# Side-chain swaps in a nanobody against a desulfoferrodoxin domain

The starting design was a 113-residue nanobody (VHH) modelled against a desulfoferrodoxin ferrous iron-binding domain-containing protein from Campylobacterales. All structures and effects on binding described here were computed predictions, and none was measured.

Target sequence: MLRRDALKLAAIAALATTYASAYDEKLIVNKKKMEIKDPANMTELELKHSPEIKVGAADAQGFSLVEVNIGQKGVIHPSVDNHWIYEIELLADGKKVADVSLEPTTSRGFLAARVNTKDVKILSAISRCNLHGEYSASIKL

Starting design: EVQLVESGGGVVQPGGSLRLSCVASRIGGRIEAVAWYRQTPGNQRDWLATILLSGLTLYADSVKGRFTVSRDNAKNTVYLQMNSLRPEDTALYYCRDEDDDYWGQGTLVTVSS

Computed backbone of the complex, before any changes:
Amino acid sequence: MLRRDALKLAAIAALATTYASAYDEKLIVNKKKMEIKDPANMTELELKHSPEIKVGAADAQGFSLVEVNIGQKGVIHPSVDNHWIYEIELLADGKKVADVSLEPTTSRGFLAARVNTKDVKILSAISRCNLHGEYSASIKL
Amino acid sequence: EVQLVESGGGVVQPGGSLRLSCVASRIGGRIEAVAWYRQTPGNQRDWLATILLSGLTLYADSVKGRFTVSRDNAKNTVYLQMNSLRPEDTALYYCRDEDDDYWGQGTLVTVSS
Repeated sequence: MLRRDALKLAAIAALATTYASAYDEKLIVNKKKMEIKDPANMTELELKHSPEIKVGAADAQGFSLVEVNIGQKGVIHPSVDNHWIYEIELLADGKKVADVSLEPTTSRGFLAARVNTKDVKILSAISRCNLHGEYSASIKL
Repeated sequence: EVQLVESGGGVVQPGGSLRLSCVASRIGGRIEAVAWYRQTPGNQRDWLATILLSGLTLYADSVKGRFTVSRDNAKNTVYLQMNSLRPEDTALYYCRDEDDDYWGQGTLVTVSS
């Protein structure tokens, strides 16, 4: 499914046009950048919003499967009409390599990508929740 | 742990008003997002409104213009002001901690026709 979203055929008309979200953008009420207060004693809120990054072995061309779940230690962020992860961003050494825009109820906070991990020192992910703002996590490679 | 205690439910005539309270406390801080839901027998709980510590609010279309959510952070209390009540607003009303996913016990609102 290349560019067809159920709601918009008009987005086909222009190369610079991005597809509109199906959700009402007014539902995104908090864009604050949050920090973990004590990494040794994370709260449920912090666990529910923090990305968990897993990296597989590199393939023959130097690409690794990178998976990002939203929620650490088995805590999973919900996806309902009024509360969900609307975006995940994956970065390699501070440069964006992938992102995903997510719809409430029909999808849940996860991103997977094949990432060229040759010479990459840090993978980072950003989770954006419509109510609780933006959380990030990193791993060293 | 989280404690959520709703109050203010009761019987009111159609067209009337009622204010619900939810004392929402947690050891170690305040709850960022608190929401109100309601439930009729045999149905799922319906989301009504959400309020953040900042005072920012969200409303379901079904109650927009009639219900107002507010909070007093010093008292750890969230309010639901319900105006122009109708018989279909009869339900058990819950507050919910959206940070940690805890529910209150509910308070009953009856709008008698």

Residues are numbered sequentially along each chain, not by an antibody scheme. In the binder's CDR2, T50 lay against target L131, L52 and L56 against target V29, and L58 against both L27 and V29. Framework W47 rested on target N82, and E32 of CDR1 on target H132. In CDR3, E98 and D99 made backbone hydrogen bonds to target K48, with which D101 formed a salt bridge. D99 also contacted target L45 and hydrogen-bonded to H132.

Each trial made one swap in the template, the best design up to that point, and was compared with it.

## The CDR2 strands and CDR3

In trial 1, T50I in the binding region was predicted to strongly disfavor binding. The threonine had rested on target L131, but with isoleucine the complex could not be placed reliably. Although isoleucine would seem a natural partner for leucine, the site may have needed threonine's smaller size or its hydroxyl.

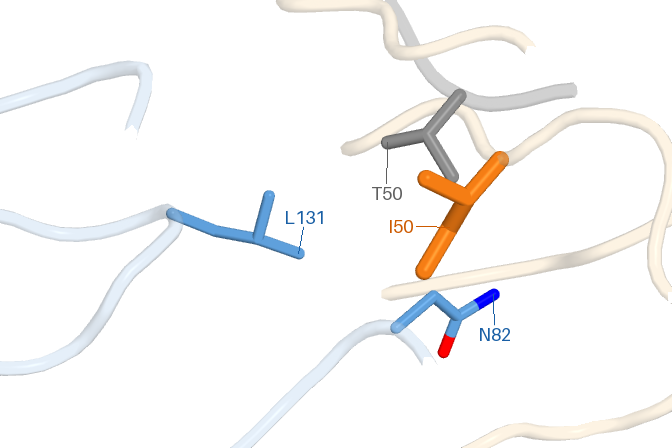
T50I beside target N82 and L131, with the old side chain in gray, the new one in orange and target residues in blue. Throughout, dashed lines are the polar contacts of just the one model drawn; only those that persist from model to model count as bonds in the text.

Edited by E98A in trial 2, the binder was expected to bind much less strongly. E98 had made a backbone hydrogen bond to target K48, and the variant had no dependable docked position. Alanine can make the same backbone bond, which suggested that the glutamate side chain itself mattered.

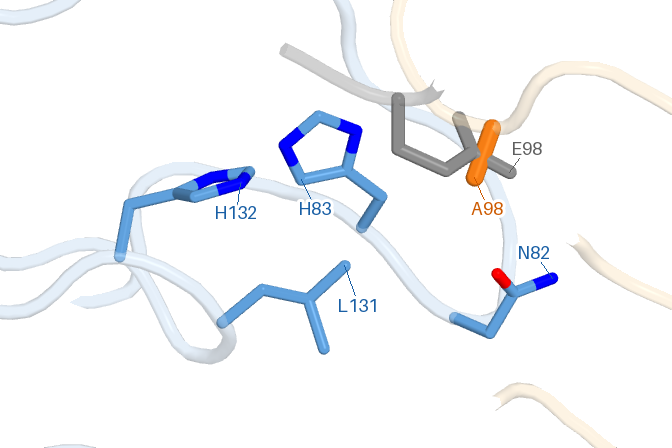
E98A with target N82, H83, L131 and H132.

For L58D, trial 3, the takeaway was a sharp deterioration in predicted binding. The leucine had covered target L27 and V29, whereas aspartate left the binding mode uncertain. Burying a carboxylate against these hydrocarbon side chains was probably costly.

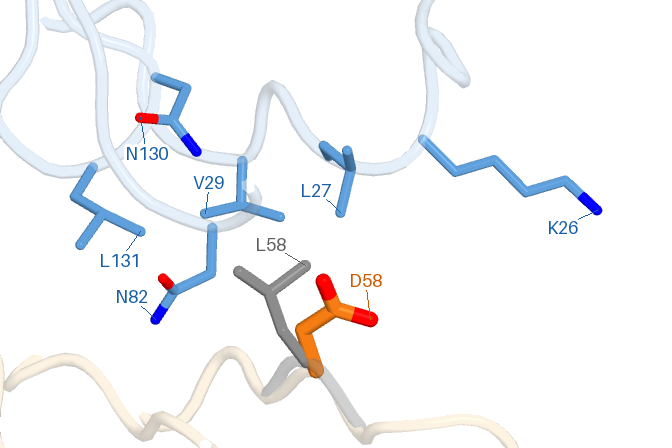
L58D laid onto the earlier design's pose, with target L27, V29, N82 and L131 among the residues drawn.

With L58F in place in trial 4, the modelled target was engaged far worse than by the template. No reliable arrangement replaced the leucine's contacts with target L27 and V29. Hydrophobicity alone was evidently insufficient, perhaps because a rigid ring did not fit.

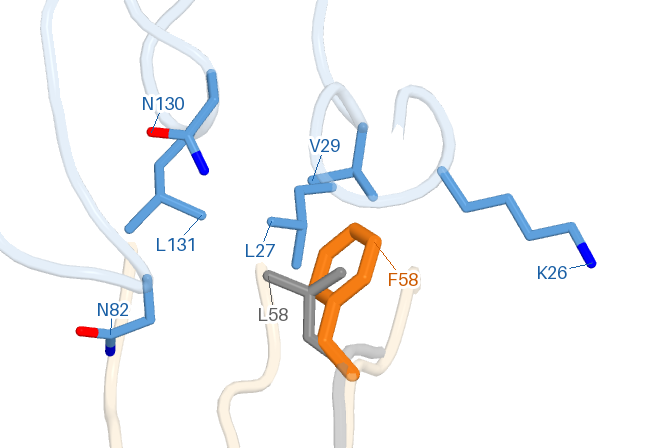
L58F laid onto the earlier design's pose, near target L27, V29, N82 and L131.

## CDR1 and the patch around target V29

Trial 5, E32S, left the binder's predicted hold looser. Glutamate had lain against target H132, which the short serine only grazed. Binder T50 gained a hydrogen bond to target N82, but this apparently did not compensate.

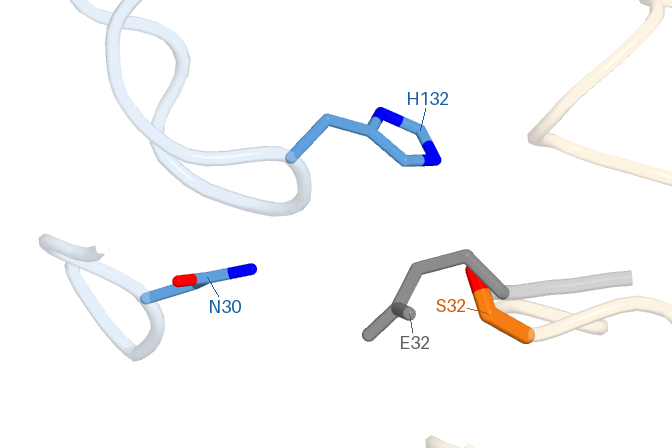
E32S with target N30 and H132.

In trial 6, L56K was predicted to favor binding, and the variant became the template. Lysine contacted target V29 as leucine had, and binder A33 newly settled against target L131. Lysine's methylene groups can cover a nonpolar neighbor while its charge stays in water, which may have suited this position, although the gain could also have come through A33.

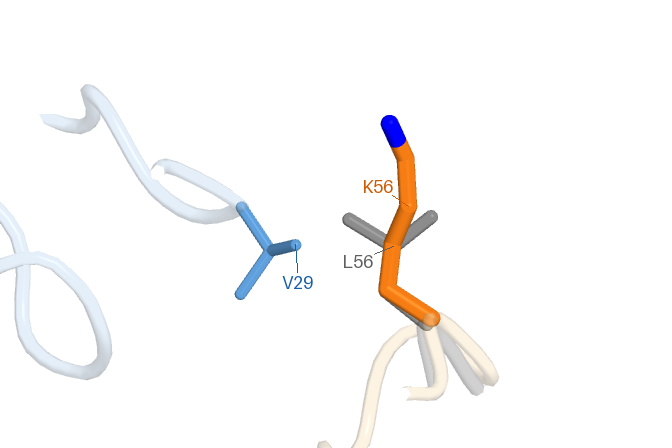
L56K beside target V29.

Edited by L58Y in trial 7, the binder was expected to bind much more weakly. In place of leucine's fit against target L27 and V29, there was no trustworthy model of the complex. Tyrosine thus echoed phenylalanine, consistent with too little room for a ring.

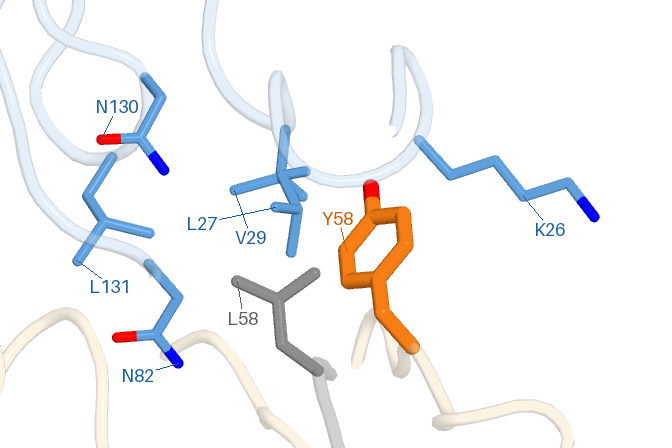
L58Y with nearby target residues, including L27, V29, N82 and L131.

The takeaway for L52I, trial 8, was that predicted binding improved, and the swap joined L56K in the template. Leucine had contacted target V29, while isoleucine reached both V29 and N30. Branching closer to the backbone probably fitted the same volume more closely to this loop.

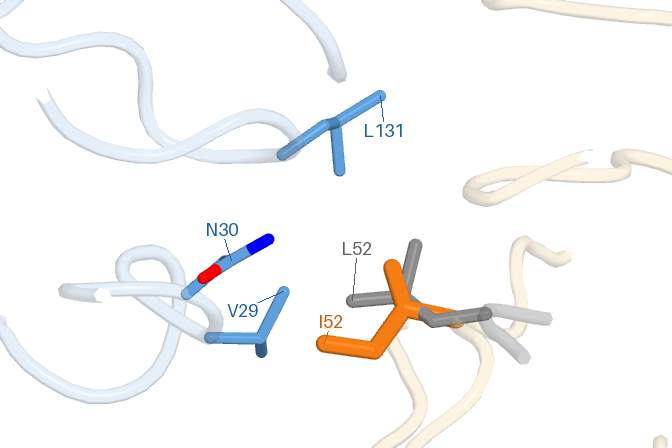
L52I with target V29, N30 and L131.

With E32L in trial 9, the target was predicted to be engaged less well than by the template. Leucine lay against target H132 just as glutamate had, so the contacts did not explain the decline. Taken with serine, it suggested that the carboxylate was useful near the histidine.

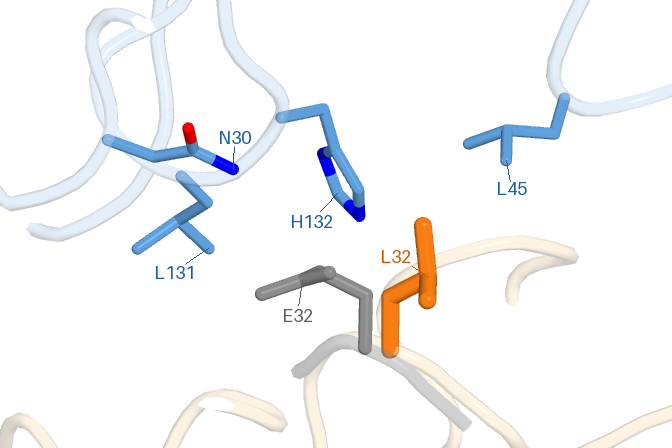
E32L among target N30, L45, L131 and H132.

Trial 10, I52W, left the computed hold far looser. Isoleucine had fitted against target V29 and N30, but the tryptophan variant found no convincing placement. The indole was probably too large for a site that accommodated leucine and isoleucine.

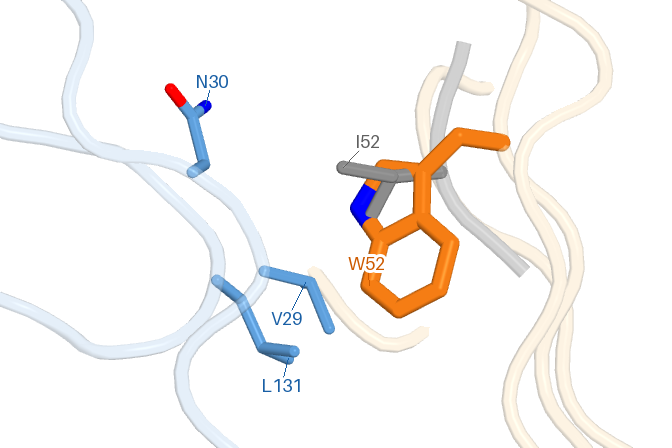
I52W with target V29, N30 and L131.

Trial 11 applied L58F to the template now carrying K56 and I52, and it was again predicted to strongly disfavor binding. The leucine's contacts with target L27 and V29 once more gave way to an unresolved binding mode. The neighboring swaps had apparently made no room for the ring.

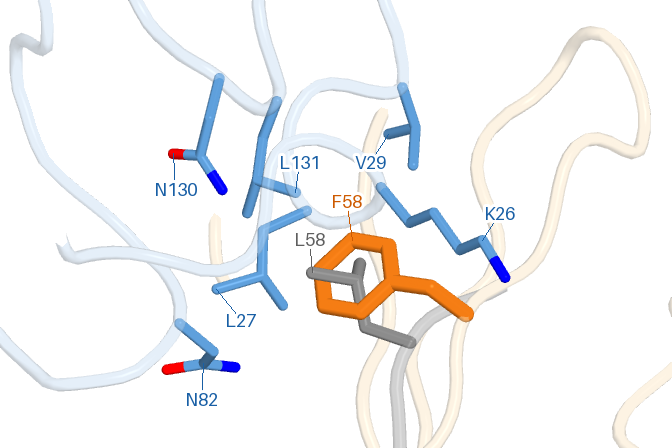
L58F in the updated template, near target L27, V29, N82 and L131.

Edited by I52F in trial 12, the binder was expected to bind far less strongly. Isoleucine had met target V29 and N30, whereas the phenylalanine variant could not be docked with confidence. Even a ring smaller than tryptophan's seemed to exceed this site.

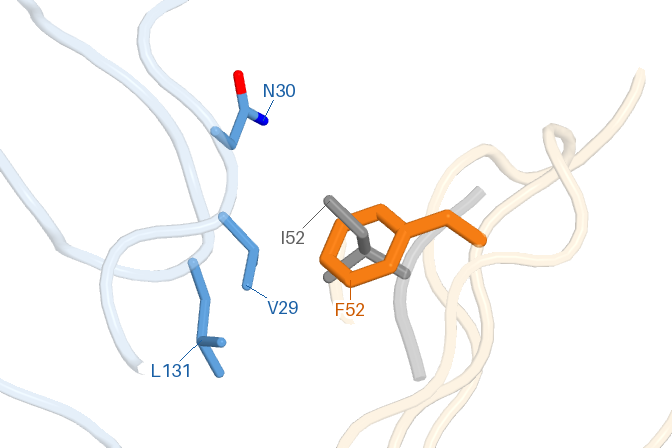
I52F with target V29, N30 and L131.

## The CDR2 tip and the surface around target N82 and H132

For S54Y, trial 13, the takeaway was a large drop in predicted binding. Serine had made no persistent contact, while tyrosine leaned on target K32 and hydrogen-bonded to it. These added contacts did not account for the loss, although a bulky residue may have strained the CDR2 turn.

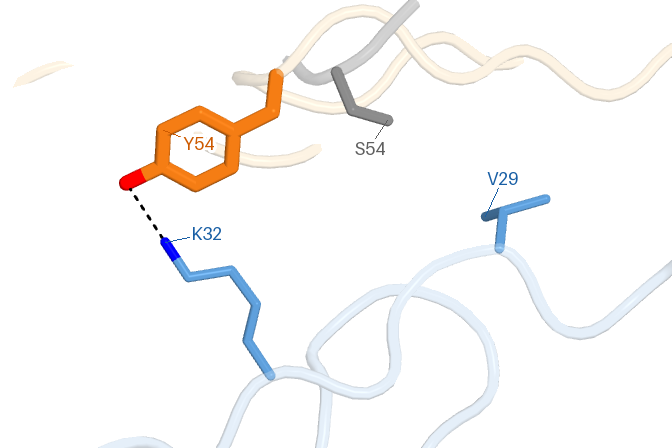
S54Y with target V29 and K32.

With E98V in trial 14, the modelled target was engaged far worse than by the template. In this template the glutamate only brushed target K48, N82, H83, L131 and H132. Valine pressed against H83 and L131, and binder I52 also reached L131, but binder A33 lost L131 and D101 lost its salt bridge to target K48. As with alanine, a short nonpolar residue was a poor substitute, suggesting that glutamate's reach or polarity helped seat the binder.

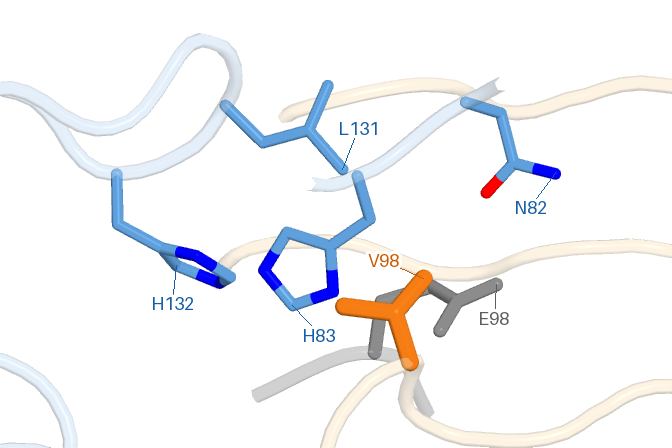
E98V with target N82, H83, L131 and H132.

Trial 15, L58I, left the predicted hold tighter, and the swap was carried into the template. Leucine had contacted target L27 and V29, whereas isoleucine kept L27 and exchanged V29 for N82. After the aspartate and aromatic variants, this suggested a site that required a medium-sized aliphatic residue and was sensitive to its branching.

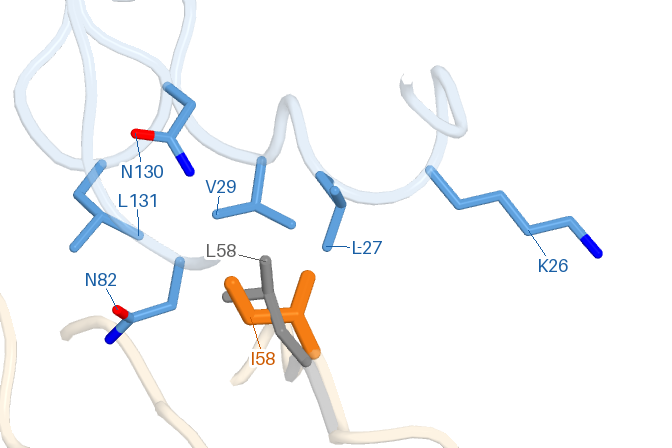
L58I with target residues including L27, V29, N82 and L131.

In trial 16, D99S was predicted to strongly disfavor binding. Serine kept the backbone hydrogen bond to target K48 but lost aspartate's contact with L45 and its hydrogen bond to H132. The salt bridge from binder D101 to K48 also disappeared, so the aspartate probably helped position the surrounding loop.

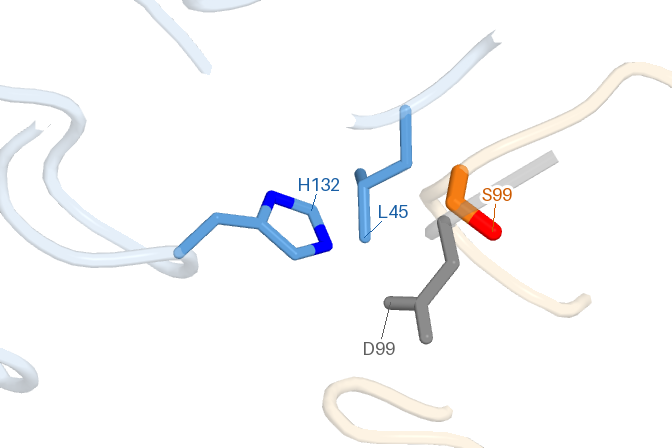
D99S with target L45 and H132.

## The assembled interface

The best design carried L52I, L56K and L58I, all in CDR2. It was predicted to bind far better than the start, with a confidently modelled interface.

Final design: EVQLVESGGGVVQPGGSLRLSCVASRIGGRIEAVAWYRQTPGNQRDWLATIILSGKTIYADSVKGRFTVSRDNAKNTVYLQMNSLRPEDTALYYCRDEDDDYWGQGTLVTVSS

In this model, binder Y37 and E98 both hydrogen-bonded to target N82, and E98 also lay against L131.

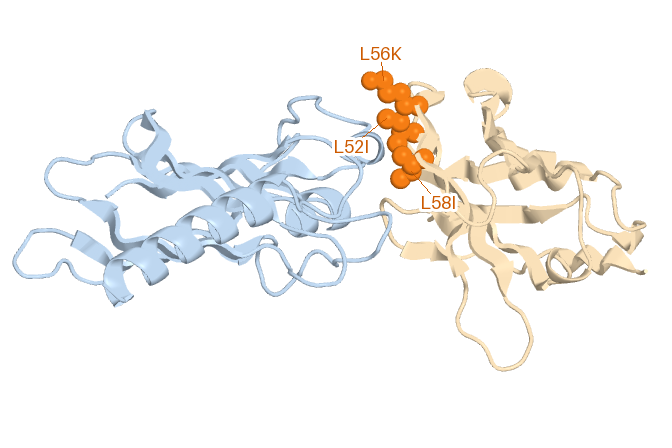
The final complex, with the target in pale blue, the binder in pale orange and the side chains that differ from the start as orange spheres.

Against target L27, V29, N30 and N82, the predictions favored compact aliphatic side chains, specifically isoleucine at binder positions 52 and 58, with lysine at 56. They favored keeping T50 against target L131, flanked by A33, and a small serine at 54. Y37 and W47 supported the contact with target N82 but were not varied.

Around target K48, N82 and H132, the predictions favored retaining the binder's acidic E32, E98 and D99, together with the untested D101 that paired with K48. They argued against aromatic rings at 52, 54 and 58, aspartate at 58, isoleucine at 50, and short or nonpolar replacements for the acidic residues that were varied.